The target is a bacterial cupin-type protein with this sequence: MSNVMAPCKTHVDTTDYEPFNGFEAVLEGDPDAKVAWLRTESGGEGVLYTGMFTAEPSTFRYVFGGDESFHVLDGDLDIAVDGGDTVTLAPGDIASFPKGATSTWALRAPLRKFFVISG

The starting binder is a 79-residue minibinder: SPKERELIETLEKLKAAIDDPEATKEEIWDLLKKAIILAKETGKLIEEVKEAGERAMEIFGKMPTFRWQYANESVLLDQ

Computed backbone of the complex, before any changes:
């Protein structure tokens, strides 16, 4: 194989966070959200964004710009999908949401998650 | 309407900020996000906001947080 992207590595305890402000609206509190990227390009066609994400207790509107799967490392939250169900998440849970879904996130505790976005 | 006037003003500020060498990435993102949301809410100036977003992406699209934030919020303009 030629022109294969190099492997990359991070750790769940990374400190490489930068501010994230990709919310349609903040309804309560201040998410003070941050992202620490692991990969931001796909080795194939399409898009791939992977990394760590943190946010503080808050309620915010979020649109899924890609198919997103994530593993909750710390947190206590509900994600209510418009026109669908509410998913309650705690440490150890893994969830997945499709591109285009619109949602309300209600964080009752500080969130830390590992995510993969493709689409 | 008041929201349509706010959209016009926000879009004017955004275009000026894109051309301003002293404007920060964060300032431009804040204006662009506001314009996207107002355009979604009013149904007005959708193409003009998309055009401004593409201009901003020419400058900041290699920065992954800016690129992802724009890709994420721009979904609102297609609904």
């Amino acid at each position: 194989m030629s022109n294969v992207m190099a492997p990359c590595k991070t750790h769940v305890d990374t400190t490489d966070y930068e501010p994230f402000n990709g919310f349609e609206a903040v309804l309560e509190g201040d998410p003070d959200a941050k992202v620490a990227w692991l990969r931001t390009e796909s080795g194939g066609e399409g898009v791939l964004y992977t990394g760590m994400f943190t946010a503080e207790p808050s309620t915010f509107r979020y649109v899924f710009g890609g198919d997103e799967s994530f593993h909750v490392l710390d947190g206590d939250l509900d994600i209510a999908v418009d026109g669908g169900d509410t998913v309650t998440l705690a440490p150890g849970d893994i969830a997945s949401f499709p591109k285009g879904a619109t949602s309300t996130w209600a964080l009752r505790a500080p969130l830390r998650k590992f995510f993969v976005i493709s689409g | 309407s008041p929201k349509e006037r706010e959209l016009i003003e926000t879009l004017e500020k955004l275009k000026a900020a894109i051309d301003d060498p002293e404007a920060t990435k964060e300032e431009i993102w804040d204006l662009l996000k506001k314009a996207i949301i107002l355009a979604k809410e009013t149904g007005k100036l959708i193409e003009e906001v998309k055009e401004a977003g593409e201009r901003a992406m020419e400058i900041f699209g290699k920065m992954p947080t800016f690129r992802w934030q724009y890709a994420n919020e721009s979904v609102l303009l297609d609904q």

The site on the target includes a loop running from Glu18 to Phe23, strand residues such as Glu24, Trp37, Tyr49, Val63 and Ile117, and another loop at Gly65. The binder meets it with helix 2 and helix 4. Every structure and effect described here is computed, and none comes from a binding measurement. Each variant is compared with the parent sequence, meaning the best design up to that point.

We begin with Q69D in helix 4. The binder's Gln69 lies against the target's Phe20, Asn21 and Gly22 and hydrogen-bonds to the Asn21 backbone. Predicted affinity after Q69D stands far below that of the parent sequence. The variant has no reliable placement on the target. Aspartate is shorter and charged, so it plausibly fits poorly against this loop.

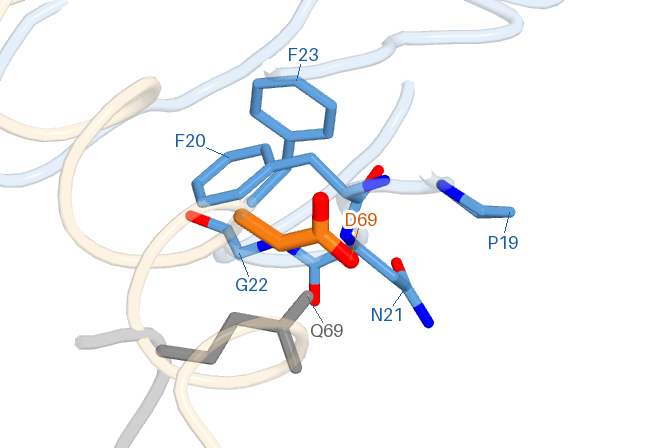
Q69D laid onto the parent's pose, with the old side chain gray, the new one orange and target residues Pro19 to Phe23 blue. The close-ups each come from a single predicted structure, whose polar contacts are dashed; the description keeps to bonds found in a majority of the models.

On the same helix, R67E replaces an arginine that hydrogen-bonds to the target's Thr40 backbone and to Tyr49, against which it also rests. What is modeled is a charge reversal, and it appears to impair binding severely. No dependable pose emerges, perhaps because this version of the interface relies on the arginine's reach and hydrogen bonds.

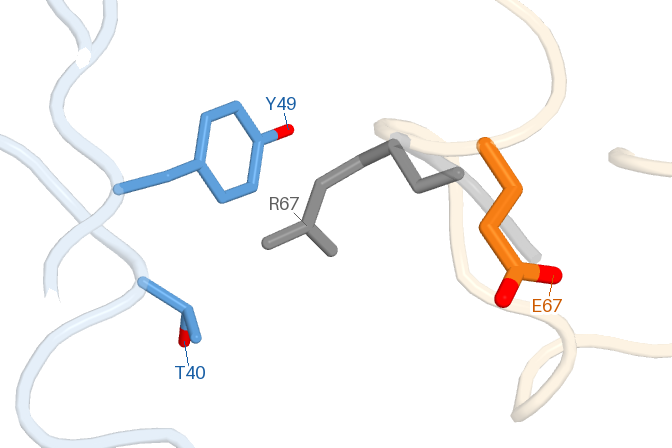
R67E laid onto the parent's pose, near target Thr40 and Tyr49.

Next come N72R and L76K together. The binder's Asn72 hydrogen-bonds to the target backbone at Gly22, Val63 and Gly65 and touches Tyr62 and Val63, while its Leu76 covers target Glu24 and Val63. Adding the pair should make binding much weaker. The docking becomes uncertain. Long, charged side chains may be awkward in such close quarters, though we cannot divide the blame.

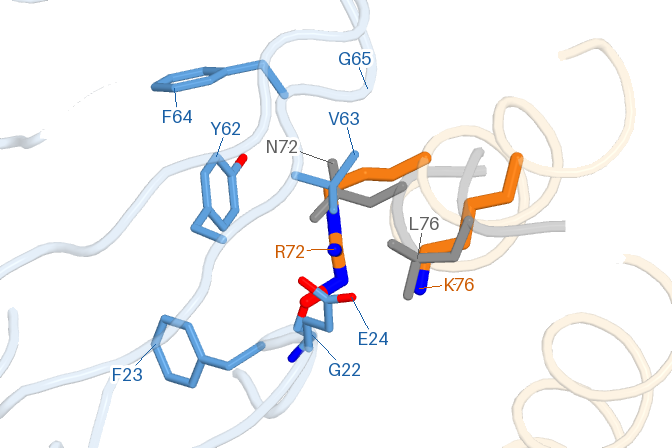
N72R and L76K, with target Gly22 to Glu24 and Tyr62 to Gly65.

Another pair is R67N with A71S, changing the arginine that reaches target Thr40 and Tyr49 and an alanine that only grazes target Gly65. Computed affinity falls well below the parent's. Again there is no trustworthy pose. Losing the arginine's contacts could account for it, but the serine may contribute too.

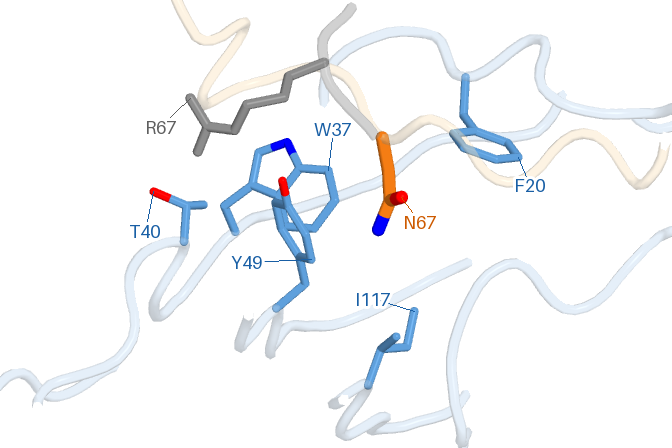
R67N laid onto the parent's pose, with target Trp37, Thr40 and Tyr49 among the residues drawn.

Now consider W68R. The binder's Trp68 nestles among the target's Phe20, Trp37, Tyr49, Gly65 and Ile117. This replacement is modeled as enhancing binding. Arginine keeps the contacts with Trp37, Tyr49 and Ile117 and adds hydrogen bonds to the backbone of Gly65 and Gly119. Nearby, binder Pro64 gains contact with target Tyr49, and binder Arg67 gives up its hydrogen bonds. The pocket probably suits a long chain that lies along its nonpolar walls and ends in hydrogen-bond donors. W68R is carried forward into the parent sequence.

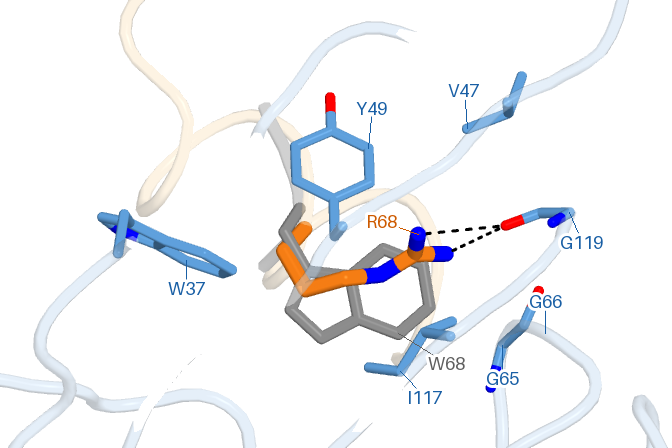
W68R, with target residues including Trp37, Tyr49, Gly65, Ile117 and Gly119.

A71E puts a larger, acidic side chain where the binder's alanine just brushes target Gly65. Adding it should make binding weaker. The glutamate touches and hydrogen-bonds to target Tyr49, but binder Arg68 loses its bond to target Gly119. The new contact may come at the cost of a more useful one.

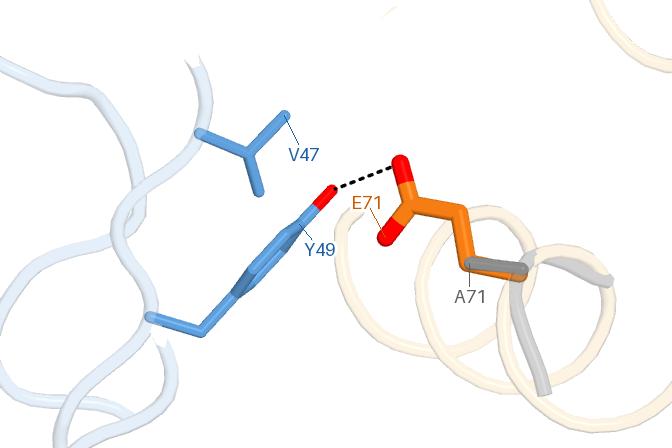
A71E beside target Val47 and Tyr49.

With E73Y we turn to the binder's Glu73, which touches target Phe23 and hydrogen-bonds to the backbone of Phe23 and Glu24. Predicted affinity stands far below that of the parent sequence. Tyrosine keeps those bonds and spreads over Gly22 to Glu24, and binder Arg67 regains its earlier contacts. However, the binder's Lys33, Pro64 and Asn72 lose contacts with the target's Phe23, Tyr49 and Tyr62, respectively. The bulky ring may be shifting the whole interface.

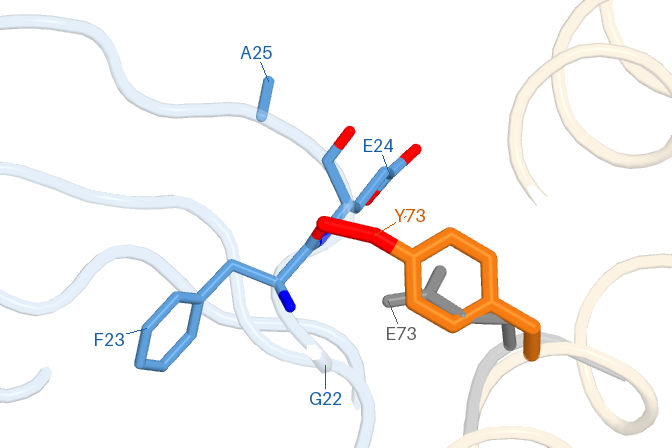
E73Y with target Gly22, Phe23, Glu24 and Ala25.

Farther along helix 4, V75I and L76Y enlarge two binder residues that rest on target Val63, with Leu76 also meeting target Glu24. In the model, the pair appears to impair binding greatly. Yet isoleucine extends to the target's Gly65, Lys99 and Gly100, and tyrosine adds a hydrogen bond to Glu24. Binder Glu73 slips off target Phe23, but the contacts do not explain so large a drop.

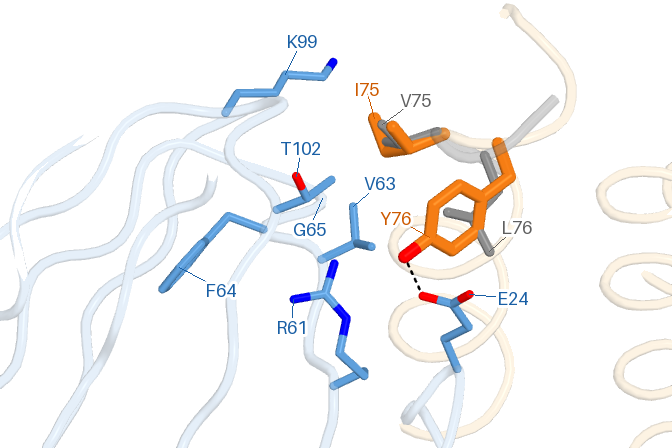
V75I and L76Y, with target residues including Glu24, Val63, Gly65 and Lys99.

We then see N72R alone. In the current parent, binder Asn72 lies against target Tyr62 and hydrogen-bonds to it and to the Gly65 backbone. This replacement should make binding much weaker. No credible pose is found, so the arginine is sufficient to disrupt the model without L76K. It is probably too large for the space asparagine occupies.

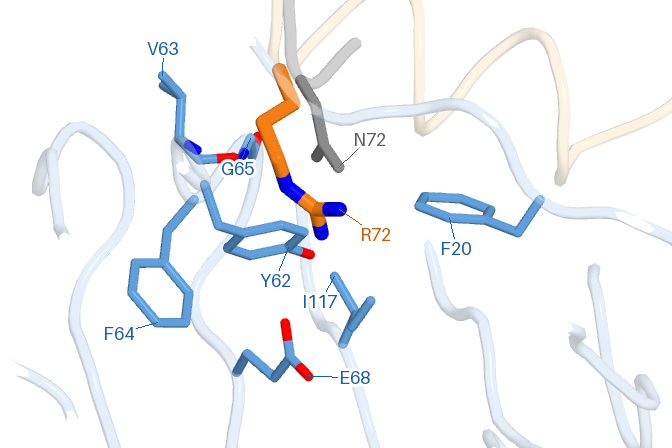
N72R laid onto the parent's pose, with target Tyr62 to Gly65 among the residues drawn.

E73L and V75L place leucines at two binder positions: the glutamate bonded to the backbone of target Phe23 and Glu24, and the valine touching target Val63. Expected affinity stands above the parent's. Leu73 gives up the hydrogen bonds but lies across Gly22, Phe23 and Glu24, while Leu75 reaches Gly65 and Lys99 as well as Val63. Broader nonpolar coverage without a bulky ring is a likely reason, although neither replacement is tested alone. Both join W68R in the parent sequence.

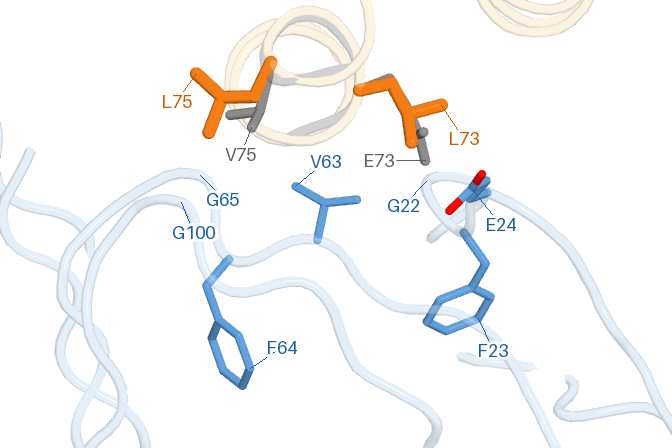
E73L and V75L, with target Gly22 to Glu24 and Val63 to Gly65.

Over in helix 2, K33F replaces a lysine that hydrogen-bonds to target Asn21 and the Phe23 backbone. What is modeled here appears to impair binding. The phenylalanine only skims Phe23 and Glu24, and binder Asp30 also loses its bond to target Asn21. A ring that cannot donate these hydrogen bonds seems a poor exchange.

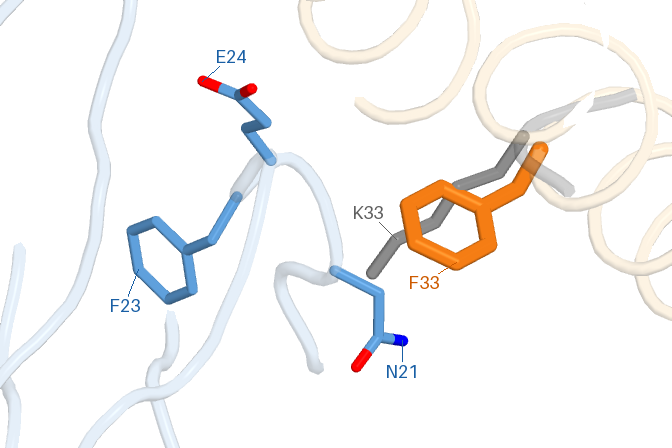
K33F near target Asn21, Phe23 and Glu24.

Back in helix 4, L73T and L76I change the leucines that cover target Gly22 to Glu24 and target Glu24 and Val63, respectively. Adding them should weaken binding sharply. Threonine keeps only a faint touch with Gly22, isoleucine loses Val63, and binder Asp30 lets go of target Asn21. Both new side chains branch close to the backbone and may lack leucine's reach, but their effects are not separated.

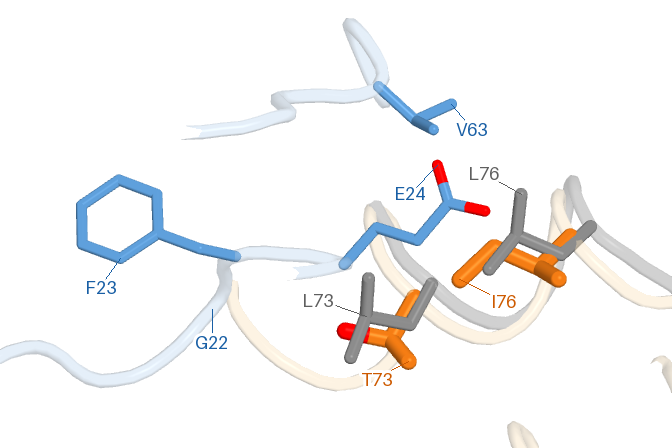
L73T and L76I, with target Gly22, Phe23, Glu24 and Val63.

R67Q revisits binder Arg67, which by now makes only glancing contact with target Tyr49. Predicted affinity stands about level with that of the parent sequence, which is kept. Glutamine touches Tyr49 just as lightly, though binder Arg68 loses its bond to target Gly65. Position 67 seems to matter less once position 68 holds an arginine.

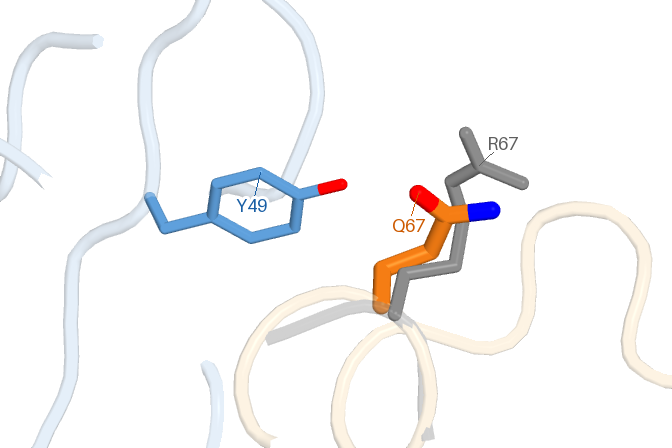
R67Q beside target Tyr49.

Now take R68K with L76E. Binder Arg68 fills the pocket at target Trp37, Tyr49 and Ile117 and bonds to the Gly65 and Gly119 backbone, while binder Leu76 meets target Glu24 and Val63. The modeled pair impairs binding heavily. Lysine keeps the packing without the hydrogen bonds, and the glutamate sits close to the like charge of Glu24. Binder Thr65 gains target Val35, while binder Leu75 loses target Gly65. Lost bonds, repulsion or both could be responsible.

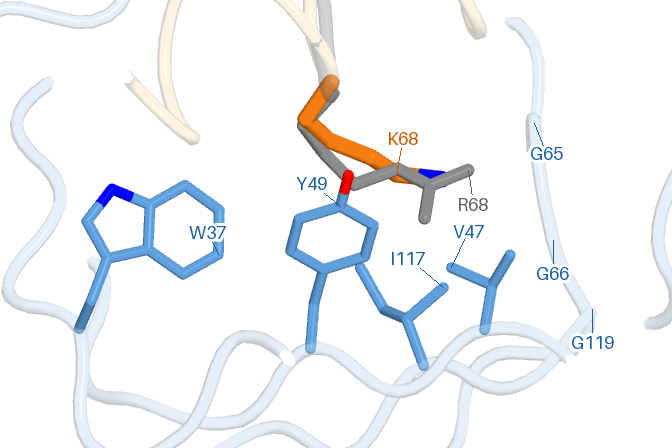
R68K, with target residues including Trp37, Tyr49, Gly65, Ile117 and Gly119.

K33T and Q69N shorten two binder residues at the target's Asn21 loop: the lysine bonded to Asn21 and Phe23, and the glutamine lying along Phe20 to Gly22. Together they should make binding far weaker. Threonine makes no lasting contact, while asparagine still touches Phe20 and Gly22 but trades the backbone bond for one to the Asn21 side chain. Binder Trp29 gains a bond to Asn21, but binder Asp30 loses its own, and binder Leu73 leaves target Gly22. Length probably matters here, at one position or both.

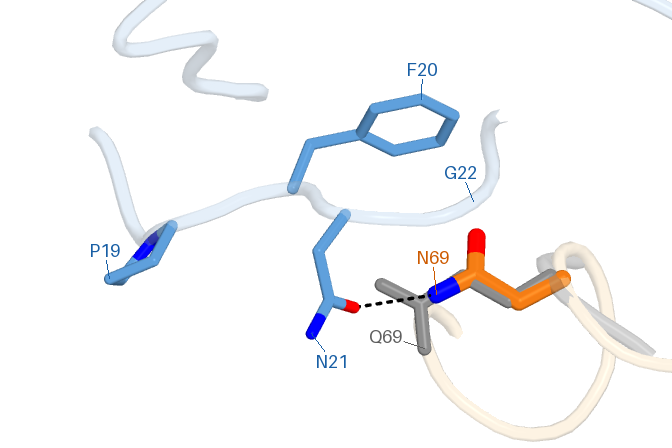
Q69N with target Pro19, Phe20, Asn21 and Gly22.

R67E returns with N72Q, altering the arginine that grazes target Tyr49 and the asparagine bonded to target Tyr62 and Gly65. Computed affinity stands below the parent's. This time the complex keeps a pose, with the glutamate hydrogen-bonded to Tyr49. Glutamine touches Tyr62 and Gly65 but bonds to the Val63 backbone instead, and binder Arg68 loses its bond to target Gly119. The rearranged bonds may be less favorable, though either replacement could be the cause.

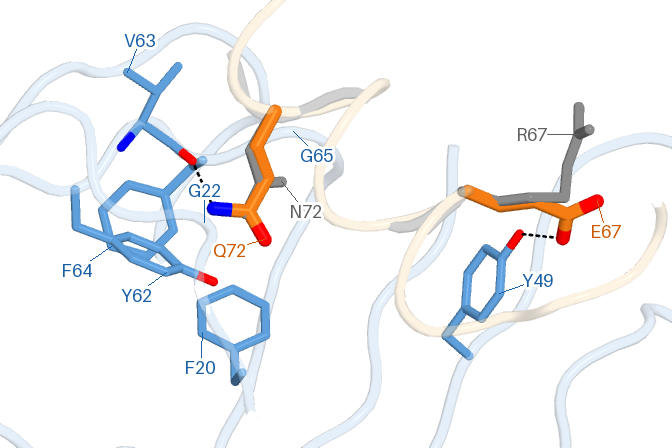
R67E and N72Q, with target residues including Tyr49, Tyr62, Val63 and Gly65.

T65S removes a methyl group from binder Thr65, which hydrogen-bonds to target Glu18 and Trp37 and leans on Phe20. The replacement is modeled as impairing binding. Serine keeps the hydrogen bonds but no longer contacts Phe20, which suggests that the methyl group provides useful packing.

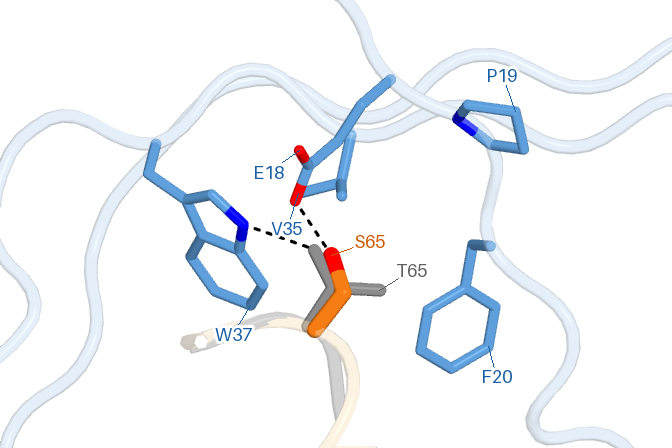
T65S, with target residues including Glu18, Phe20 and Trp37.

In helix 2, D30T replaces an aspartate that hydrogen-bonds to target Asn21. Adding it should make binding essentially no different, and the parent sequence stays. Threonine has no persistent contact with the target, so the aspartate's bond appears dispensable.

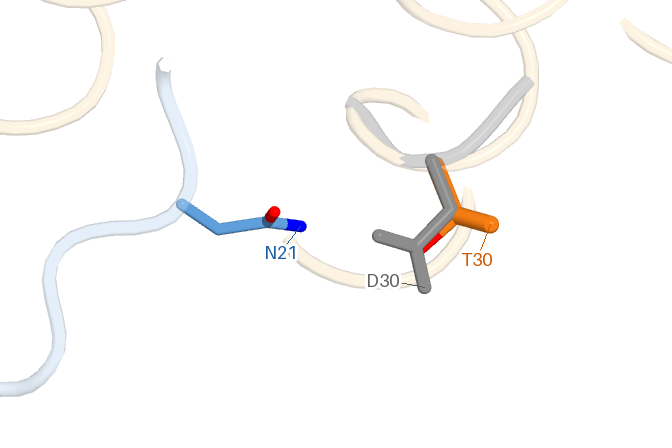
D30T near target Asn21.

The best design overall carries W68R, E73L and V75L. Its interface is modeled with confidence, and it is predicted to bind far better than the starting binder. Its sequence is: SPKERELIETLEKLKAAIDDPEATKEEIWDLLKKAIILAKETGKLIEEVKEAGERAMEIFGKMPTFRRQYANLSLLLDQ

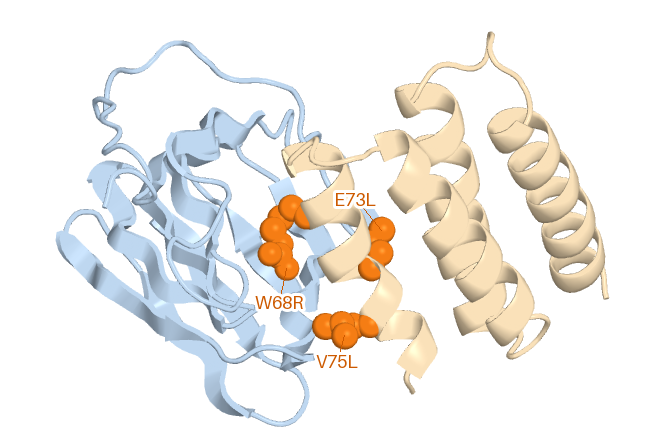
The final complex, with the target pale blue, the binder pale orange and the side chains that differ from the start as orange spheres.

So what does this target want? The predictions favor an interface carried mainly by the binder's helix 4. Position 68 does best with arginine, which lines the pocket at target Trp37, Tyr49 and Ile117 and donates hydrogen bonds to the backbone beyond. Position 65 favors threonine, offering a hydroxyl to target Glu18 and Trp37 and a methyl to Phe20. Glutamine at 69 suits the target's Asn21 loop, and a compact asparagine at 72 suits its Tyr62 and Gly65. Leucines at 73, 75 and 76 cover the target surface around Phe23, Glu24 and Val63, though the evidence for them comes mostly from paired replacements. In helix 2, the predictions favor lysine at 33 for its hydrogen bonds, while position 30 tolerates threonine, and position 67 tolerates glutamine once Arg68 is present.

The same predictions argue against aspartate at binder position 69, glutamate at 71, arginine at 72 and aromatic rings at 33 or 73, and, less directly, against an acid at 76 beside target Glu24. Above all, they favor side chains that fit without disturbing their neighbors, since a contact gained at one position can cost a more valuable one elsewhere.